Designing an antibody Fv against Deinococcus thioredoxin

The target is thioredoxin from Deinococcus, a small protein that reduces disulfide bonds in other proteins. The site considered here takes in residues near both ends of its chain, along with neighboring strands and loops.

Target sequence: MNMHRLNDITFAAGVAEGYTLVDFWAPWCAPCRLIGPVLEELAREYQGRISVAKLNVDESAATALRYRAMSLPTLILFKDGEPVRTTVGAQPKRNLKAMLDSELAQDAD

Starting heavy and light variable domains: VH: EVKLVESGGGLVQPGGSLRLSCATSGFTLSDYYMAWVRQPPGKALEWLAFIRKSSMGGTTDYSASVKGRFTISRDNSQSILYLQMNTLRAEDSATYYCARYSKIIPAMAYWGQGTLVTVSA VL: QVLMTQTPLSLPVSLGDQASISCRSSQSLLMVNGNNLLEWYLQKPGQSPKLLIYKGAFRASGVPDRFSGSGSGTDFTLKISRVEAEDLGVYYCFQRSQFPMTFGGGTKLEIK

Backbone model:
Amino acid sequence: MNMHRLNDITFAAGVAEGYTLVDFWAPWCAPCRLIGPVLEELAREYQGRISVAKLNVDESAATALRYRAMSLPTLILFKDGEPVRTTVGAQPKRNLKAMLDSELAQDAD
Amino acid sequence: EVKLVESGGGLVQPGGSLRLSCATSGFTLSDYYMAWVRQPPGKALEWLAFIRKSSMGGTTDYSASVKGRFTISRDNSQSILYLQMNTLRAEDSATYYCARYSKIIPAMAYWGQGTLVTVSA
Amino acid sequence: QVLMTQTPLSLPVSLGDQASISCRSSQSLLMVNGNNLLEWYLQKPGQSPKLLIYKGAFRASGVPDRFSGSGSGTDFTLKISRVEAEDLGVYYCFQRSQFPMTFGGGTKLEIK
Repeated sequence: MNMHRLNDITFAAGVAEGYTLVDFWAPWCAPCRLIGPVLEELAREYQGRISVAKLNVDESAATALRYRAMSLPTLILFKDGEPVRTTVGAQPKRNLKAMLDSELAQDAD
Repeated sequence: EVKLVESGGGLVQPGGSLRLSCATSGFTLSDYYMAWVRQPPGKALEWLAFIRKSSMGGTTDYSASVKGRFTISRDNSQSILYLQMNTLRAEDSATYYCARYSKIIPAMAYWGQGTLVTVSA
Repeated sequence: QVLMTQTPLSLPVSLGDQASISCRSSQSLLMVNGNNLLEWYLQKPGQSPKLLIYKGAFRASGVPDRFSGSGSGTDFTLKISRVEAEDLGVYYCFQRSQFPMTFGGGTKLEIK
């Protein structure tokens, strides 16, 4: 499953529906390379429940500023266009899964 | 357990009005998108209307076939979804279903058993 | 409004056969977030519709793995790898990418 690339033009539509975990990253951010493979694994494991996307802050400064993604990597989980969870810095996969599972449990049927 | 139970169907004359109810339980109605879908006897399903969760303003949308004649609404304190049907026509004869969207799986995952509306002179 | 065209209208099968049902939309159902807002529902005789597939490809809870959805944009397919008696009924595709939301005309899966 491929992570979708978002930018200042596409961001609002890209997070408007359902759950989307957005990776705010930059090419100069070495810790961002550490979480890339983890996010690809999460994208596969959460297919159909959580979409995973990324936004390059150098190319999309307006969105990065709006969500205050100044320390990278920043991960923001959106629900129906609203941010509901934020993490800063590279996190172990288990911490990211716990965050995602906690949020899904609140909305589970 | 999520439950949806429609009621209020019956026989009505053309030009008449009818209000359908969907009694809901097992969830907080204001937190969910809800829909009405109908099926004329022997024909395809037709989506009619939905109402957004309260945090999205509780706004509504309608199919062209019913816009201006039908109104979807809800009473969150009583956990009842309504469909007010005015100016009924013979082509409105159908089984009417209420359905709840799921947030994690944003699709109509829960359906009632339906209530039959017959519009006949 | 988005027109949803299902083929075939009727699909006679023997138990154990593979079945394939096509749904085509007049406009792309692929959203910017990568989701296809296309669902498949089954209505068994005398019953309410039941969700089978959401976002074009993902099975709802409790749906057997013999059901699979594929496709993107305007062309979608529902496959049943080995048809069982409980799979008989009318299959509907449904789009929710644009208002009004619309169903396809249905495909009746029936025994030869």

All structures and outcomes here are computed predictions, and none comes from an experiment. Residues are numbered sequentially along each chain, not by an antibody convention. Each variant is made from the best design so far, the incumbent, and compared with it.

We begin with light Leu37Asn in CDR-L1. The starting design cannot be placed reliably on the target, so the leucine has no assignable partners. Predicted binding is essentially unchanged, and leucine stays. Placement is still uncertain with the polar amide, leaving no contacts to interpret.

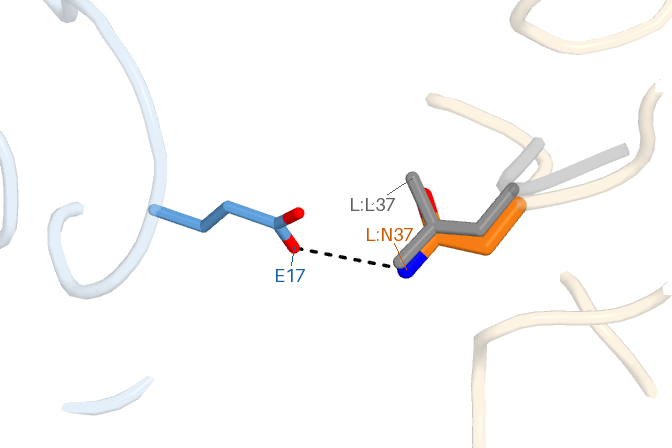
Light Leu37Asn is shown with target Glu17, with the old side chain gray, the new one orange and the target residue blue. Only one of the repeated predictions is pictured each time, with dashes for its possible hydrogen bonds; the description keeps to bonds found in a majority of the models.

Heavy Tyr110Lys replaces an aromatic ring in CDR-H3, its partners likewise unknown, with a flexible, positive side chain. The variant is superior by the score and becomes the incumbent. The complex can now be modelled with confidence, yet heavy Lys110 makes no consistent contact with the target, so direct contacts do not explain the gain.

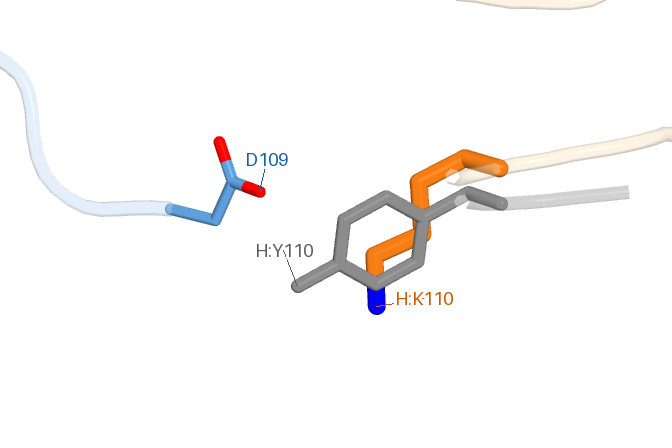
Heavy Tyr110Lys is shown with target Asp109.

Heavy Lys103Arg alters a CDR-H3 lysine that rests against target Asp107 and forms a salt bridge with it. Predicted binding is improved, and the change is kept. The arginine still lies against target Asp107, hydrogen-bonds to the backbone there and at Ala108, and forms a salt bridge with target Asp109. Light Asn35 also gains a hydrogen bond to target Glu17. The broad guanidinium group probably suits this acidic tail because it offers more hydrogen-bond donors while preserving the charge.

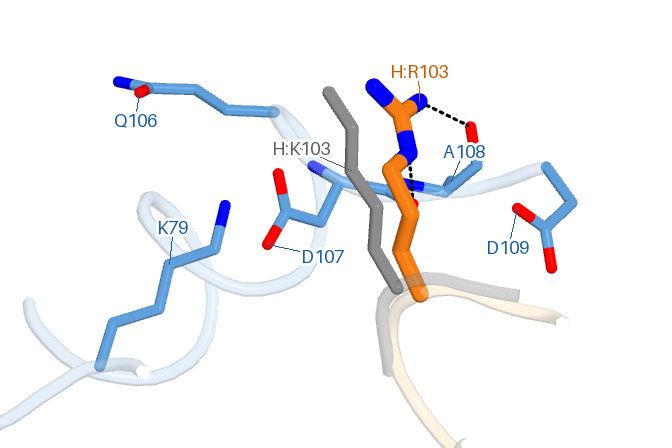
Heavy Lys103Arg is shown with target Lys79, Gln106, Asp107, Ala108 and Asp109.

Light Phe58Ile, in CDR-L2, replaces a ring that lies against target Gln47 and Gly48. The variant comes out far behind in the prediction and no longer has a dependable placement. Glycine leaves the target backbone exposed, and a flat ring plausibly covers it better than a branched side chain does.

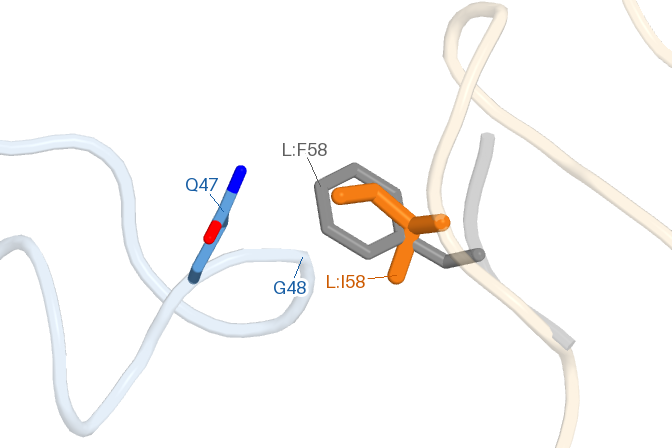
Light Phe58Ile is shown with target Gln47 and Gly48.

Next is light Asn33Thr in CDR-L1. The asparagine touches target Gly14 and hydrogen-bonds to target Glu17, while its backbone bonds to target His4. The change is predicted to impair binding and is dropped. Threonine keeps the other contacts but loses the bond to target Glu17, as does light Asn35. Light Val32 leaves target Gly14, although heavy Arg100 gains contact with target Asp109. The shorter reach of the hydroxyl may unsettle the bonding around the glutamate.

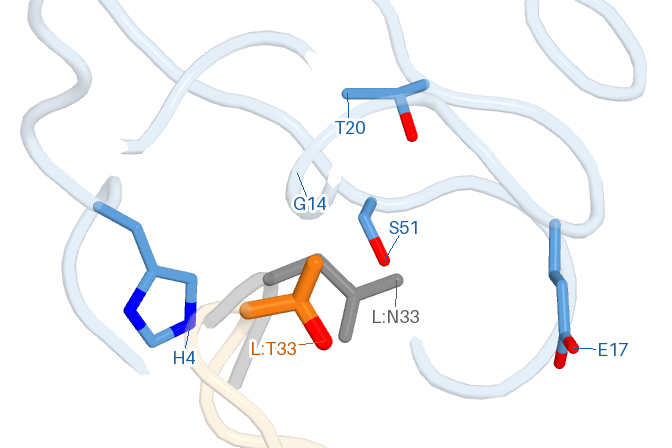
Light Asn33Thr is shown with target His4, Gly14, Glu17, Thr20 and Ser51.

Light Gly34Asp adds an acidic side chain where the loop only grazes target His4. This variant is inferior by the score, so glycine remains. Aspartate presses against the histidine and hydrogen-bonds to it, and light Val32 reaches target Thr10, but light Asn33 and Asn35 lose their bonds to target Glu17. The new contacts seem to be worth less than those they displace.

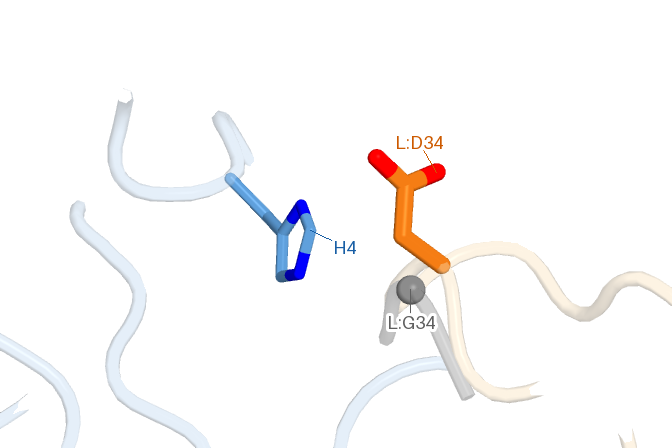
Light Gly34Asp is shown with target His4.

Heavy Pro106Gly removes a CDR-H3 ring that brushes target Glu17. The result is a predicted gain, giving a new incumbent. Glycine has no persistent target contact, but light Asn33 adds a hydrogen bond to the backbone of target Glu17. Removing the rigid proline may let the neighboring light loop settle more favorably.

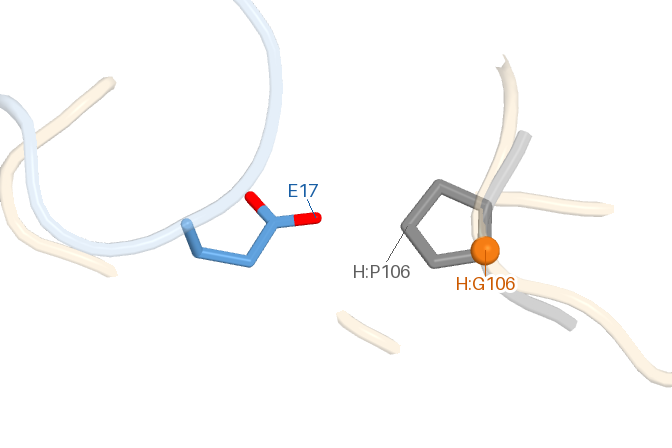
Heavy Pro106Gly is shown with target Glu17.

Light Leu37Phe enlarges a side chain that now sits against target Glu17. Predicted binding is reduced, and the incumbent stands. The ring maintains that contact and light Asn33 gains one with target Gly14, but light Asn33 and Asn35 stop hydrogen-bonding to the glutamate. The extra bulk probably disturbs their alignment.

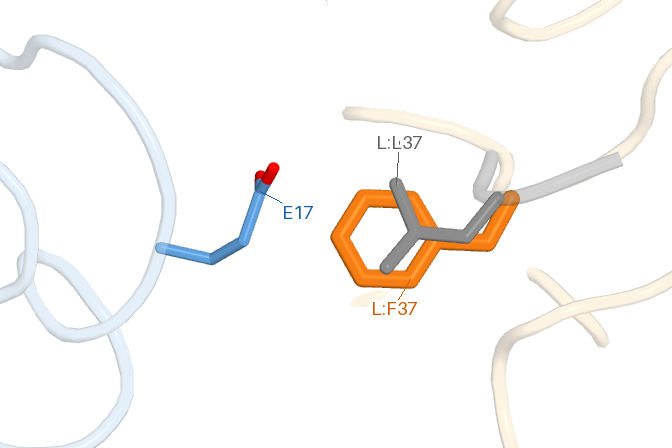
Light Leu37Phe is shown with target Glu17.

Light Phe58Arg puts a long, charged side chain in place of the ring covering target Gln47 and Gly48. The predicted loss is large, and phenylalanine is retained. As with isoleucine, no reliable arrangement of the complex emerges. Since neither an aliphatic nor a cationic replacement serves, the aromatic face itself appears to matter.

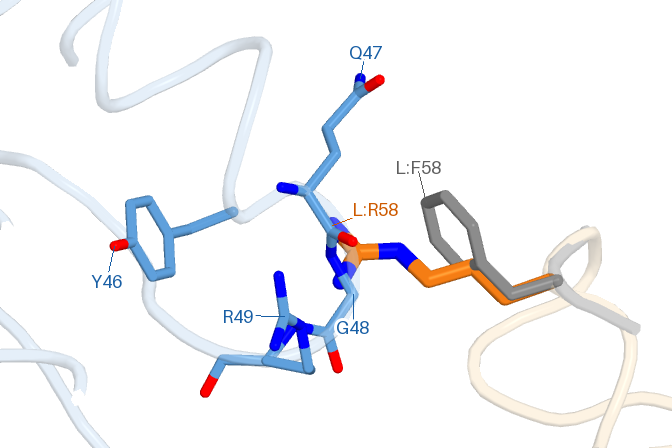
Light Phe58Arg is overlaid on the earlier design's pose, with target Tyr46, Gln47, Gly48 and Arg49.

Light Leu37Arg introduces a positive charge where leucine meets target Glu17. The variant comes out behind in the prediction and is set aside. Arginine does form a salt bridge with the glutamate, but light Asn33 loses its bonds to that residue's side chain and backbone, and light Val32 loses touch with target Gly14. Like phenylalanine, arginine may be too large to leave its neighbors in place.

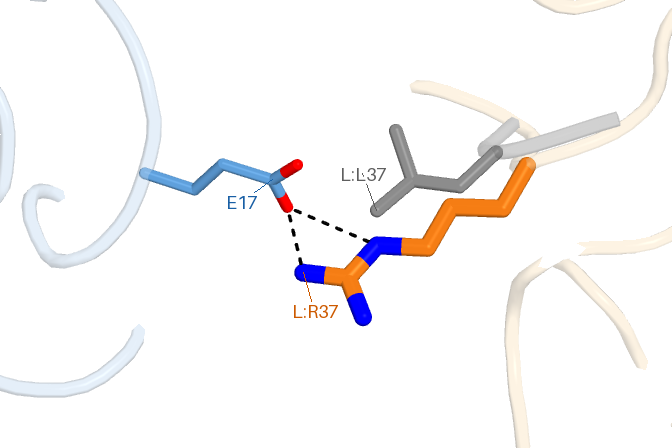
Light Leu37Arg is shown with target Glu17.

Light Asn35Tyr replaces an amide that hydrogen-bonds to target Glu17 and Ser51. Predicted binding is sharply reduced, so asparagine stays. Tyrosine leans on target Gly48 and Ser51 and bonds to the glycine's backbone, but the original hydrogen bonds disappear. Light Asn33 also releases target Glu17, and light Val32 leaves target Ala13. Disruption around the glutamate is again the likely cost.

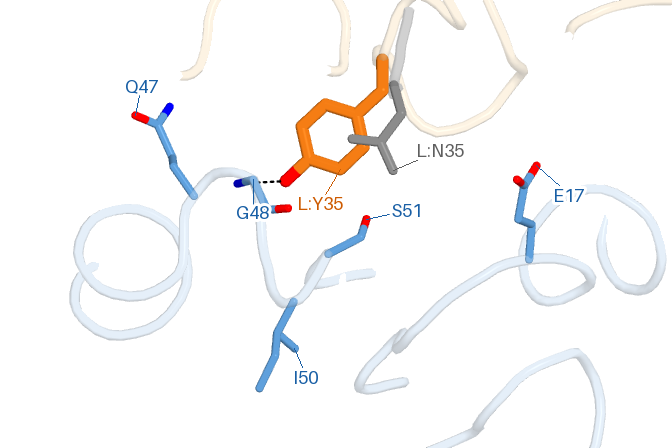
Light Asn35Tyr is shown with target Glu17, Gln47, Gly48, Ile50 and Ser51.

Heavy Tyr32Gly/light Ala57Gln changes CDR-H1 and CDR-L2 together. The tyrosine skims target Ala108 and Asp109, while the alanine has no regular partner. The pair comes out ahead in the prediction, and both changes are carried forward. Glycine makes no lasting contact, and glutamine only just reaches target Gln47. Heavy Arg100 gains hydrogen bonds to the backbone of target Ala108 and Asp109. Heavy Arg103 gains a bond to target Tyr19 and loses one to the backbone of target Gln106, while heavy Ile104 parts from target Asp107. Removing the ring may give the target's tail room to approach CDR-H3, but neither change is tested alone, so neither can take the credit.

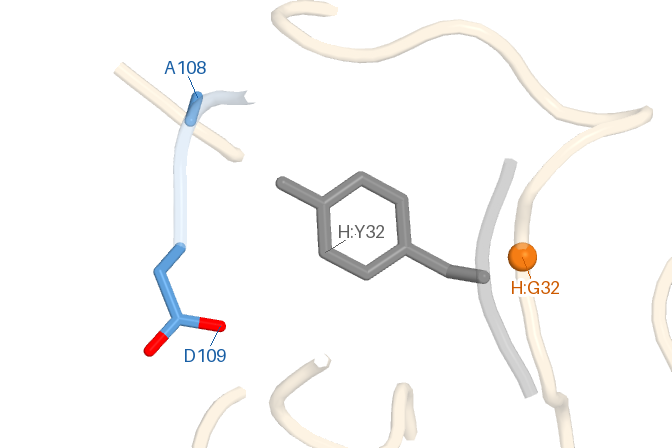
Heavy Tyr32Gly is shown with target Ala108 and Asp109.

Heavy Met56Phe alters a CDR-H2 residue in marginal contact with target Glu82. The variant is about level by the score and is not adopted. The ring rests against target Asp80 and Glu82, but a nonpolar face probably gains little from these acidic residues.

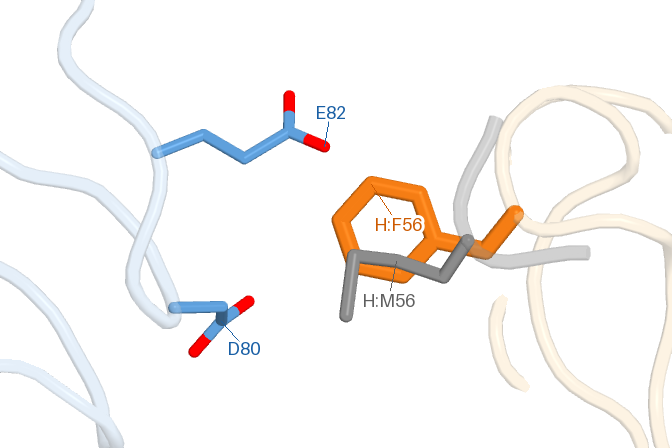
Heavy Met56Phe is shown with target Asp80 and Glu82.

Heavy Met56Phe/light Ser97Thr pairs the same replacement near target Glu82 with one in CDR-L3, where serine has no stable target contact. Predicted binding is about unchanged, and neither is kept. Phenylalanine again meets target Asp80 and Glu82, threonine finds no steady partner, and heavy Arg103 regains its bond to the backbone of target Gln106. These additions apparently contribute little.

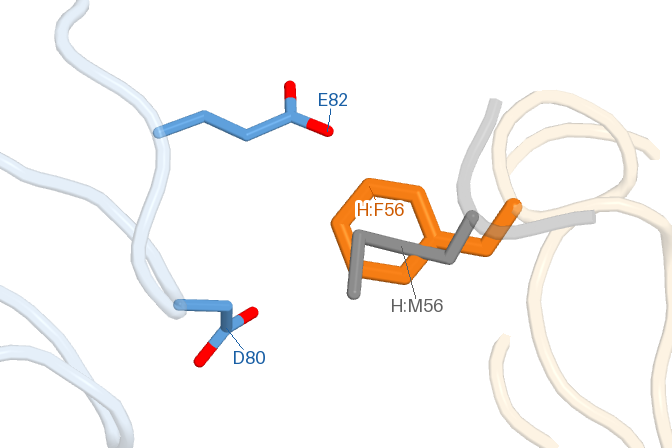
Heavy Met56Phe, from the paired variant, is shown with target Asp80 and Glu82.

Heavy Tyr33Asn shrinks a CDR-H1 side chain that lightly touches target Asp80. The prediction is roughly a tie, leaving the incumbent in place. Asparagine makes no consistent contact, while heavy Lys53 gains a salt bridge to that aspartate. The bridge may offset the lost contact, or both may matter little.

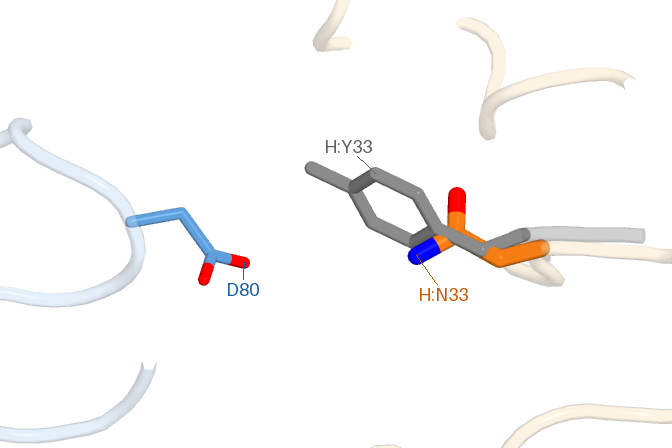
Heavy Tyr33Asn is shown with target Asp80.

The best design overall carries heavy Tyr32Gly/Lys103Arg/Pro106Gly/Tyr110Lys and light Ala57Gln. It is far superior to the start by the score, and its interface is predicted with confidence.

Final sequences: VH: EVKLVESGGGLVQPGGSLRLSCATSGFTLSDGYMAWVRQPPGKALEWLAFIRKSSMGGTTDYSASVKGRFTISRDNSQSILYLQMNTLRAEDSATYYCARYSRIIGAMAKWGQGTLVTVSA VL: QVLMTQTPLSLPVSLGDQASISCRSSQSLLMVNGNNLLEWYLQKPGQSPKLLIYKGQFRASGVPDRFSGSGSGTDFTLKISRVEAEDLGVYYCFQRSQFPMTFGGGTKLEIK

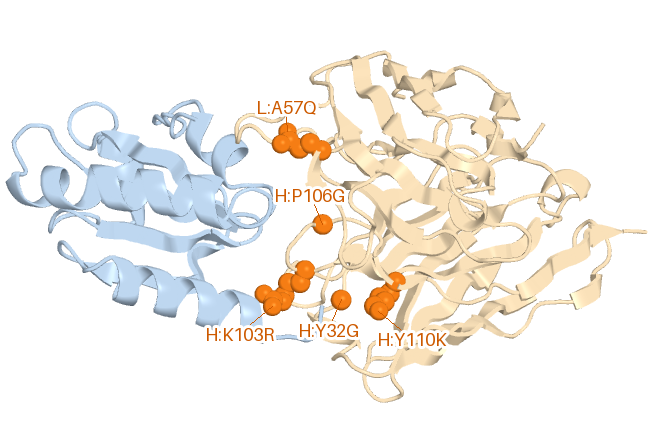
The whole final complex is shown with the target pale blue, the binder pale orange and the side chains that differ from the start as orange spheres.

At the target's acidic tail, the predictions favor positive hydrogen-bond donors in CDR-H3. Heavy Arg100 holds the backbone of target Ala108 and Asp109, and heavy Arg103, preferred over lysine, reaches target Tyr19 and the backbone of target Glu103, Leu104 and Asp107. Heavy Ser102 bonds to target Asp109, while heavy Ile104 supplies nonpolar contact with target Arg49, Leu104 and Asp109. Heavy Gly106 and Lys110 are favored too, as is the heavy Gly32/light Gln57 pair, despite little direct contact.

On the light chain, the predictions favor an aromatic ring at position 58 over target Gln47 and Gly48, with light Tyr54 and Lys55 also against the glycine. Around target Glu17 they favor compact amides at light 33 and 35, glycine between them and leucine at light 37, alongside a salt bridge from light Arg96. The changes to avoid are removing the light Phe58 ring and adding bulk or charge to CDR-L1 at the expense of its hydrogen bonds to target Glu17, even when the new side chain makes attractive contacts of its own.